User: The target is 16S rRNA methyltransferase.

Target sequence: MNEHYFSQNPEVEHDFHEIVVELRGRKYIFLTDAGVFSRKRIDRGTELLIKAMQIKLSDKVLDMGCGYGPIGIVAADLALEGQVVMVDINQRAVELAKENLERNCITNARVILSDGFSNVEDKDFDVILMNPPFRAGKKVVYPLIEKSREHLKPGGLLYTVCRTRQGAKSLAKKIEKVFGEVDEVDKGSGYRVYCGIKR

Starting minibinder: DEEVERILARLRADLLELIARGGGGIDAEEFERIFKKHLAQLERALGSKKKALKVINKFFQRFVRELGVEERLLIAKNWKEVYKRERQ

In silico complex, binder last:
Amino acid sequence: MNEHYFSQNPEVEHDFHEIVVELRGRKYIFLTDAGVFSRKRIDRGTELLIKAMQIKLSDKVLDMGCGYGPIGIVAADLALEGQVVMVDINQRAVELAKENLERNCITNARVILSDGFSNVEDKDFDVILMNPPFRAGKKVVYPLIEKSREHLKPGGLLYTVCRTRQGAKSLAKKIEKVFGEVDEVDKGSGYRVYCGIKR
Amino acid sequence: DEEVERILARLRADLLELIARGGGGIDAEEFERIFKKHLAQLERALGSKKKALKVINKFFQRFVRELGVEERLLIAKNWKEVYKRERQ
Repeated sequence: MNEHYFSQNPEVEHDFHEIVVELRGRKYIFLTDAGVFSRKRIDRGTELLIKAMQIKLSDKVLDMGCGYGPIGIVAADLALEGQVVMVDINQRAVELAKENLERNCITNARVILSDGFSNVEDKDFDVILMNPPFRAGKKVVYPLIEKSREHLKPGGLLYTVCRTRQGAKSLAKKIEKVFGEVDEVDKGSGYRVYCGIKR
Repeated sequence: DEEVERILARLRADLLELIARGGGGIDAEEFERIFKKHLAQLERALGSKKKALKVINKFFQRFVRELGVEERLLIAKNWKEVYKRERQ
């Protein structure tokens, strides 16, 4: 297998690592690049979001800020009769996520380079998933929450995860303001998962 | 639906046997033979190659989760090569 696509640039060195993990009772293999991601294991906020997210078999799902792809890939397995769109602003992340689709034999997902919703035209998502980085801040995250409502079907769900001590209460209030309600659907390891429903 | 499930059960059995015999590798020609055999059976059962390809891809997406890392990568490689040719 030609897994070494990134080694075609001999002047650029990558620090590739594989993560083997069980999520929702299934094994996944993720290729990561330590130069793009700060950890050699799956993020605990990501694990909690994956545990908490409710994805129906035929759902159309958006993974906003997909990174190397763990959230979107698990969602694609859950929505086996549906479709997943995965987006990230980082080109290296998009390339890793595409590789990880192949490594996990995912056929119902695609990865798009996008700054937030700039290249996301669909407005009929059943579920939108996001684990925004803490350093993104309110000026980046809050518009994404607002735009998420516009891209959901009526009855559609937004799931997001946040560190408890890094603005979780403020995030929950923003979701409530945009969606009219908010549920805290899980917590653990210093993280909380919130869900808003578009009425 | 019953016929499709019986075909998929046999596909699973054939693939597990292929993996067990491989000794750390997979015979690409035997994989292709197994893939094409069951794809043809699915096509006859479903009346459409497009439907058969969709069903067999869903099968592989789930099947590889049962495998260890090395076997999964070998299966994924062979599947991509044969699927690409059959899709055309």

All structures and effects on binding here are computed, not measured.

Binder Arg62, in helix 3, lies against target Arg26 and Leu80. Could you tell me whether R62H improves affinity?

Expert: No, predicted affinity drops sharply, and no reliable binding pose emerges. Histidine should ease the repulsion with target Arg26, so the contacts leave this unexplained.

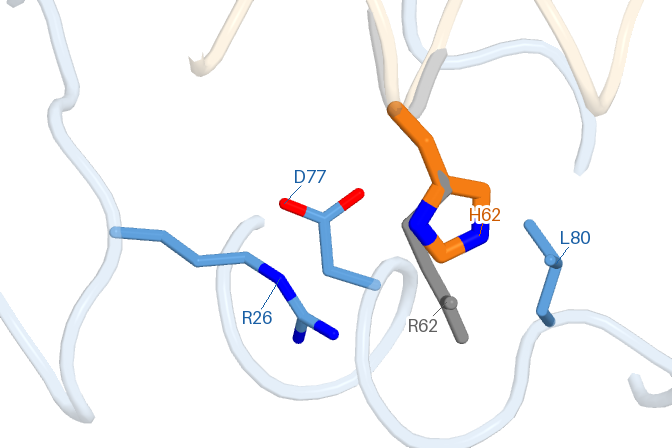
R62H overlaid on the earlier pose, with the old side chain gray, the new one orange, and target Arg26, Asp77 and Leu80 blue. Only one of the repeated predictions is pictured each time, with dashes for its possible hydrogen bonds; the text follows the consensus of the predictions, so the two can differ.

User: Binder Leu67, in a loop, grazes target Lys27. Does L67V improve complementarity?

Expert: No, modelled binding is far worse, with no dependable pose. So faint a contact hardly explains that; perhaps branched valine strains the loop.

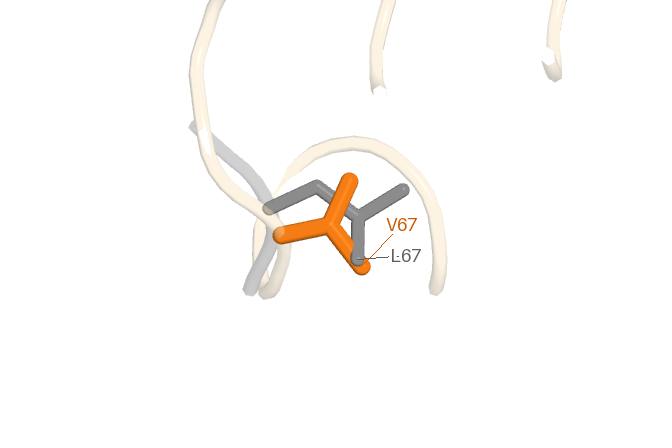
L67V overlaid on the earlier pose.

User: Binder Gln61, in helix 3, hydrogen-bonds to target Asp77, Thr107 and Asn108 and the backbones of Ala76 and Thr107, while touching Leu80 and Ile106. Sum up Q61F briefly.

Expert: A steep predicted decline. The binder cannot be placed reliably, probably because phenylalanine cannot make those hydrogen bonds.

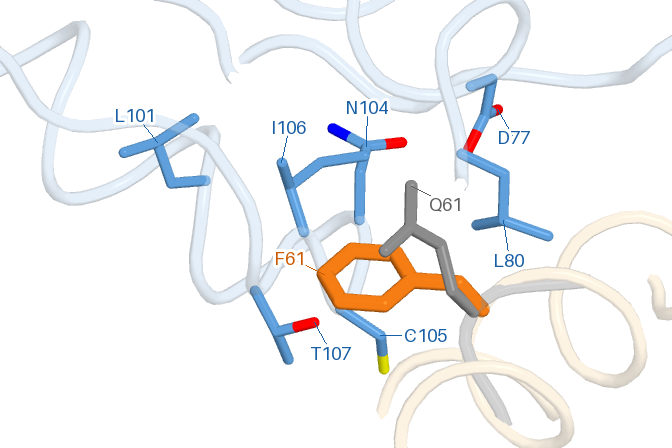
Q61F overlaid on the earlier pose, near target Asp77, Leu80 and Thr107.

User: Binder Asn57, in helix 3, rests on target Thr107. How would N57G change engagement?

Expert: It strengthens predicted engagement and is carried forward. Glycine only brushes Thr107, while binder Lys84 gains a salt bridge to target Glu102 and binder Arg72 loses its hydrogen bond to target Asn104. Removing the side chain may let the binder settle differently.

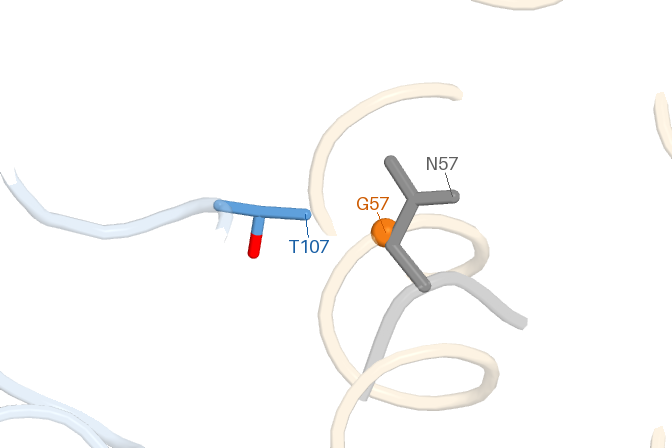
N57G beside target Thr107.

User: Binder Lys58, in helix 3, touches target Leu80 and forms a salt bridge with target Glu81. Should I expect K58R to change binding or leave it intact?

Expert: Expect about the same binding, so Lys58 stays. Arginine touches both residues without the salt bridge, and binder Arg72 gains contact with target Lys27. That bridge seems dispensable.

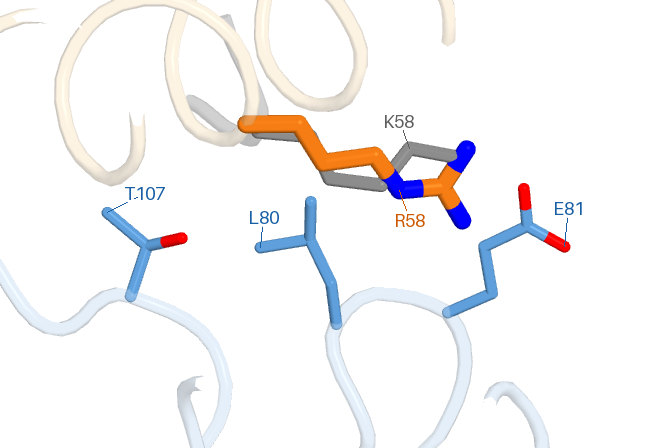
K58R with target Leu80, Glu81 and Thr107.

User: Binder Phe60, in helix 3, grazes target Cys105, and binder Arg72, in helix 4, hydrogen-bonds to target Lys27's backbone. Does F60E with R72K improve affinity?

Expert: No, predicted affinity falls greatly, leaving no trustworthy pose. Glutamate might disturb hydrophobic packing, or lysine might miss the backbone bond; this candidate cannot separate them.

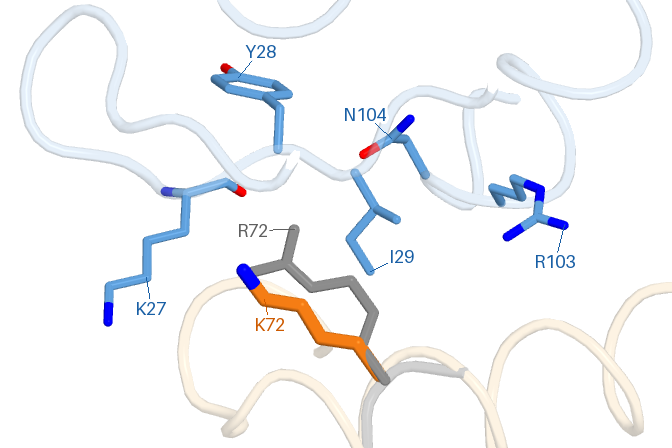
R72K overlaid on the earlier pose, near target Lys27, Ile29 and Asn104.

User: In binder helix 4, Trp79 lies on target Cys105 and Thr107, and Lys80 pairs with target Glu102. Does W79F with K80R improve complementarity?

Expert: Yes, modelled binding improves, making this the best design so far. Both positions keep their contacts, though binder Lys84 loses its bridge to Glu102. The contacts reveal neither why the pair helps nor which substitution matters.

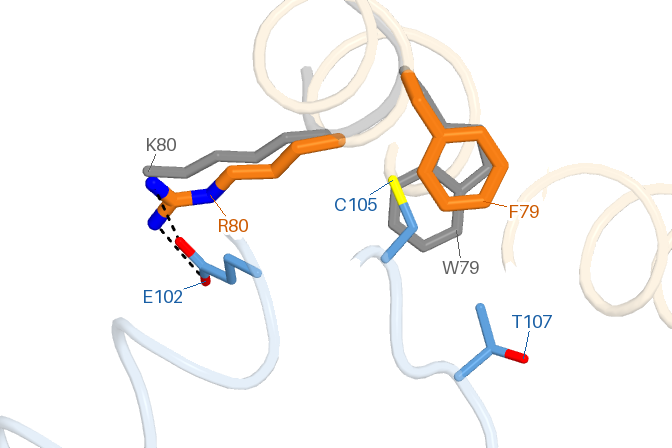
W79F and K80R with target Glu102, Cys105 and Thr107.

User: Binder Arg62 still touches target Leu80 and sits near target Arg26. Describe R62V's predicted consequence.

Expert: Improvement. Valine is kept, although it only skims Leu80. Removing a positive charge near Arg26 may help, but histidine's result suggests that size or shape matters too.

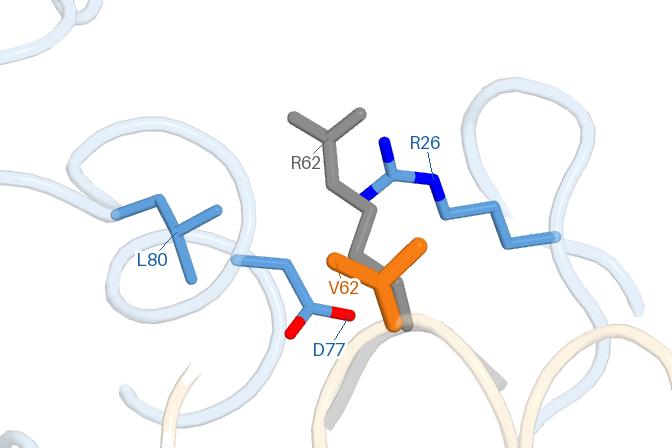
R62V with target Arg26, Asp77 and Leu80.

User: Binder Gln61 retains its hydrogen bonds and now also touches target Cys105. How would Q61Y change engagement?

Expert: It greatly weakens predicted engagement, and no convincing pose remains. Tyrosine is probably too bulky, and its hydroxyl a poor replacement for the amide.

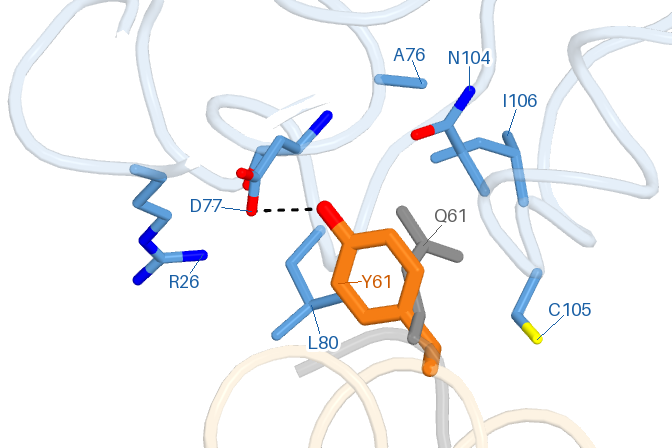
Q61Y with target Ala76, Asp77 and Leu80.

User: Binder Gly57 brushes target Thr107, one of binder Gln61's hydrogen-bond partners. Would G57Y with Q61F leave binding intact?

Expert: Expect a large change for the worse, with no reliable placement. Q61F was already damaging alone, so tyrosine's contribution is unclear.

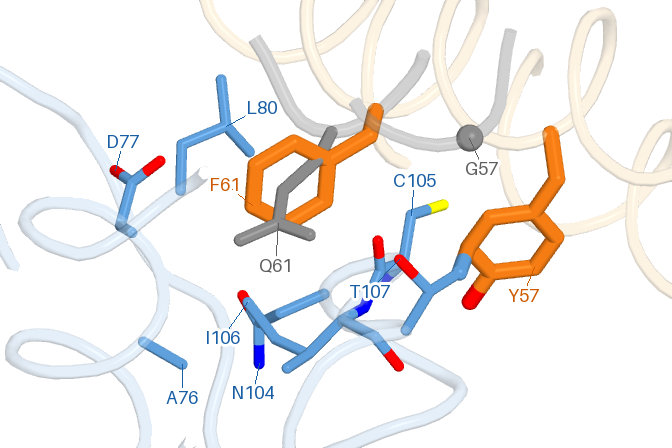
G57Y and Q61F with target Asp77, Leu80 and Thr107.

User: Besides its polar partners, binder Gln61 contacts target Leu80 and Ile106. Could you tell me whether Q61L improves affinity?

Expert: No, computed affinity drops steeply, and the pose is uncertain. Leucine is close to glutamine in size, which points to lost hydrogen bonds rather than bulk alone.

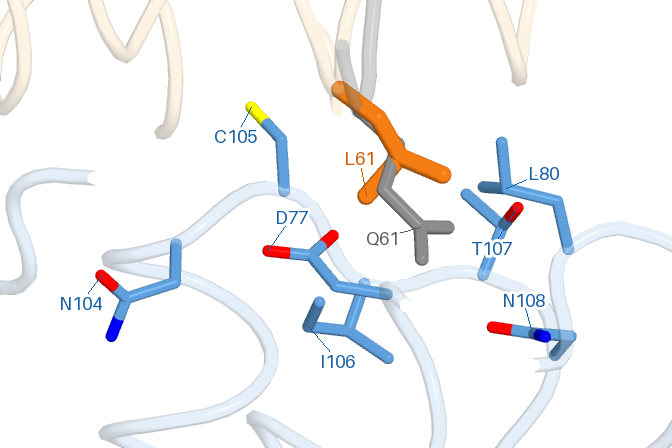
Q61L with target Asp77, Leu80, Ile106 and Asn108.

User: Binder Phe60 grazes target Cys105, and binder Arg80 now forms salt bridges with target Glu99 and Glu102. Does F60N with R80E improve complementarity?

Expert: No, predicted binding is much worse. Asparagine still grazes Cys105, but glutamate puts a negative charge against Glu102. Binder Arg65 and Ala76 also lose packing against target Asn104 and Arg103, respectively. Charge reversal is a plausible cause, though F60N may contribute.

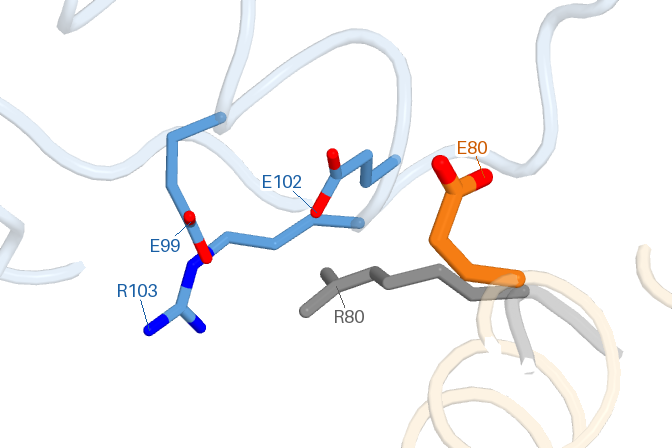
R80E with target Glu99, Glu102 and Arg103.

User: Binder Arg65, in helix 3, forms a salt bridge with target Asp77, lies against Arg26, Tyr28 and Asn104, and hydrogen-bonds to Asn104's backbone. Sum up R65T.

Expert: A large predicted decline, without a dependable pose. Threonine is probably too short to reach those partners.

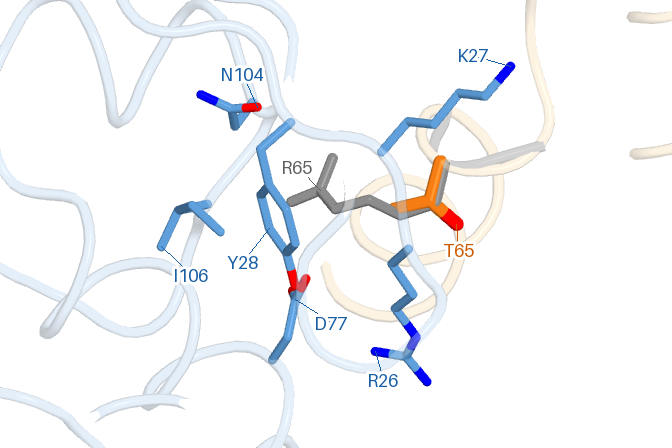
R65T overlaid on the earlier pose, near target Tyr28, Asp77 and Asn104.

User: Binder Phe60 skims target Cys105, beside binder Gln61's hydrogen-bond network. How would F60I with Q61N change engagement?

Expert: It weakens modelled engagement severely. Isoleucine sits more firmly on Cys105, but asparagine keeps only the bond to target Asp77. Binder Lys58 loses packing against target Glu81, and binder Arg65 nears the like-charged target Arg26. The shorter amide likely falls short, although neither substitution is tested alone.

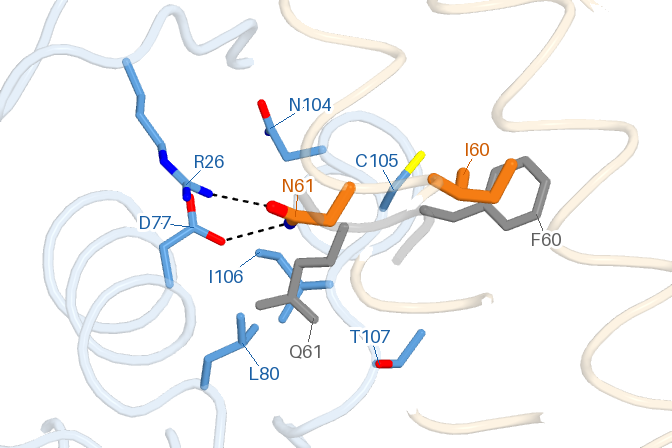
F60I and Q61N with target Asp77, Cys105 and Thr107.

User: Binder Arg72 touches target Lys27 and Ile29 and bonds to Lys27's backbone; binder Arg80 bridges target Glu99 and Glu102. Should I expect R72H with R80K to change binding?

Expert: Expect a large change for the better, and both are carried forward. Histidine stays on Ile29 and hydrogen-bonds to Lys27 and target Arg103's backbone, while the restored lysine bridges only Glu102. A compact, mostly neutral ring may suit those positive neighbors, but the gain belongs to the pair.

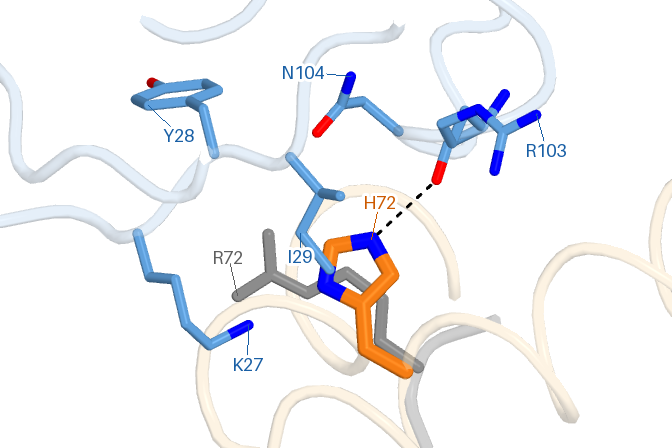
R72H with target Lys27, Ile29 and Arg103.

User: Binder Arg65 still engages target Tyr28, Asp77 and Asn104. Does R65H improve affinity?

Expert: No, predicted affinity is about steady, so Arg65 stays. Histidine lies against target Arg26 and Tyr28 and hydrogen-bonds to Asp77 and Lys27's backbone, which apparently offsets the lost salt bridge.

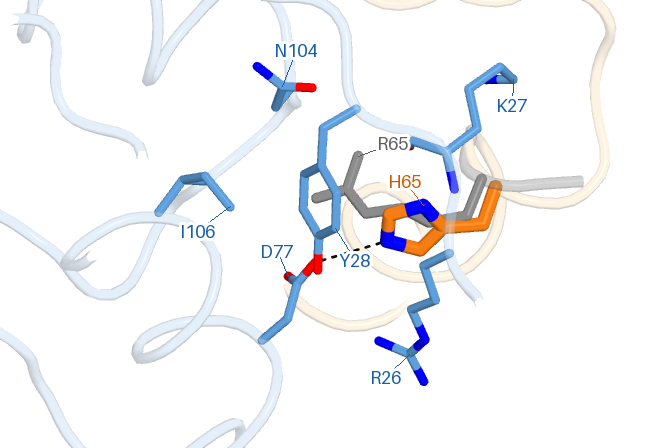
R65H with target Arg26, Lys27, Tyr28 and Asp77.

User: The binder's Asn78 and Glu81, in helix 4, make no lasting target contact. Does N78L with E81L improve complementarity?

Expert: No, modelled binding is essentially unchanged, and neither is kept. Binder Lys84 regains its bridge to target Glu102, but neither leucine steadily meets the target, which probably explains the indifference.

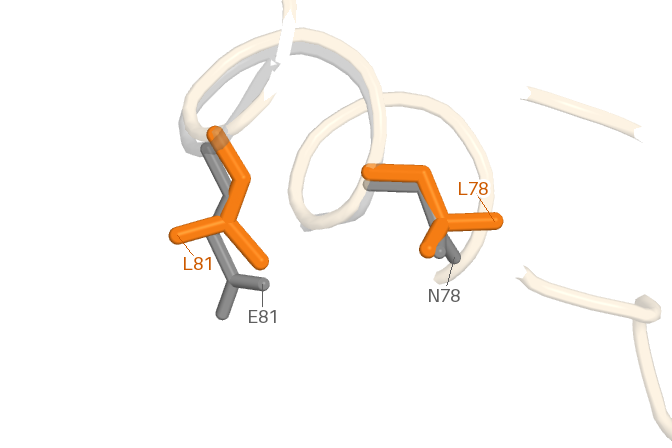
N78L and E81L on the binder.

User: Which candidate is best overall?

Expert: The one carrying N57G, R62V, R72H and W79F, with position 80 back to lysine. It is predicted to bind far better than the start, with a confidently modelled interface.

Its sequence: DEEVERILARLRADLLELIARGGGGIDAEEFERIFKKHLAQLERALGSKKKALKVIGKFFQVFVRELGVEEHLLIAKNFKEVYKRERQ

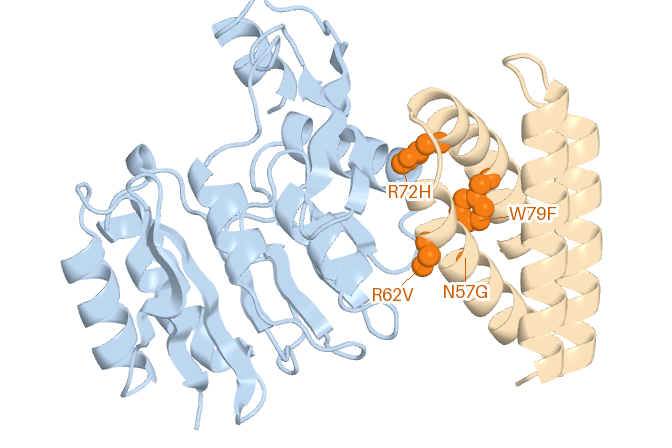
The final complex, with the target pale blue, the binder pale orange and side chains differing from the start as orange spheres.

User: What does this target want from a binder?

Expert: The predictions favor glutamine at binder position 61 most clearly, its amide reaching target Ala76, Asp77, Thr107 and Asn108. At 65 they favor arginine or histidine, each able to touch target Tyr28 and bond to Asp77. Position 80 suits a positive side chain facing target Glu102, and histidine at 72, introduced alongside lysine at 80, links target Lys27 and Arg103.

Nonpolar packing surrounds these bonds: binder Val64 and Phe79 meet target Cys105, and binder Val69 and Leu73 meet target Ile29. Glycine at 57 and valine at 62 are favored, while 58 accepts lysine or arginine.

The predictions argue against aromatic or aliphatic replacements at 61, threonine at 65, histidine at 62 and valine at 67. Asparagine at 61, glutamate at 80, lysine at 72 and replacements for binder Phe60 also look risky, though that evidence comes only from paired substitutions.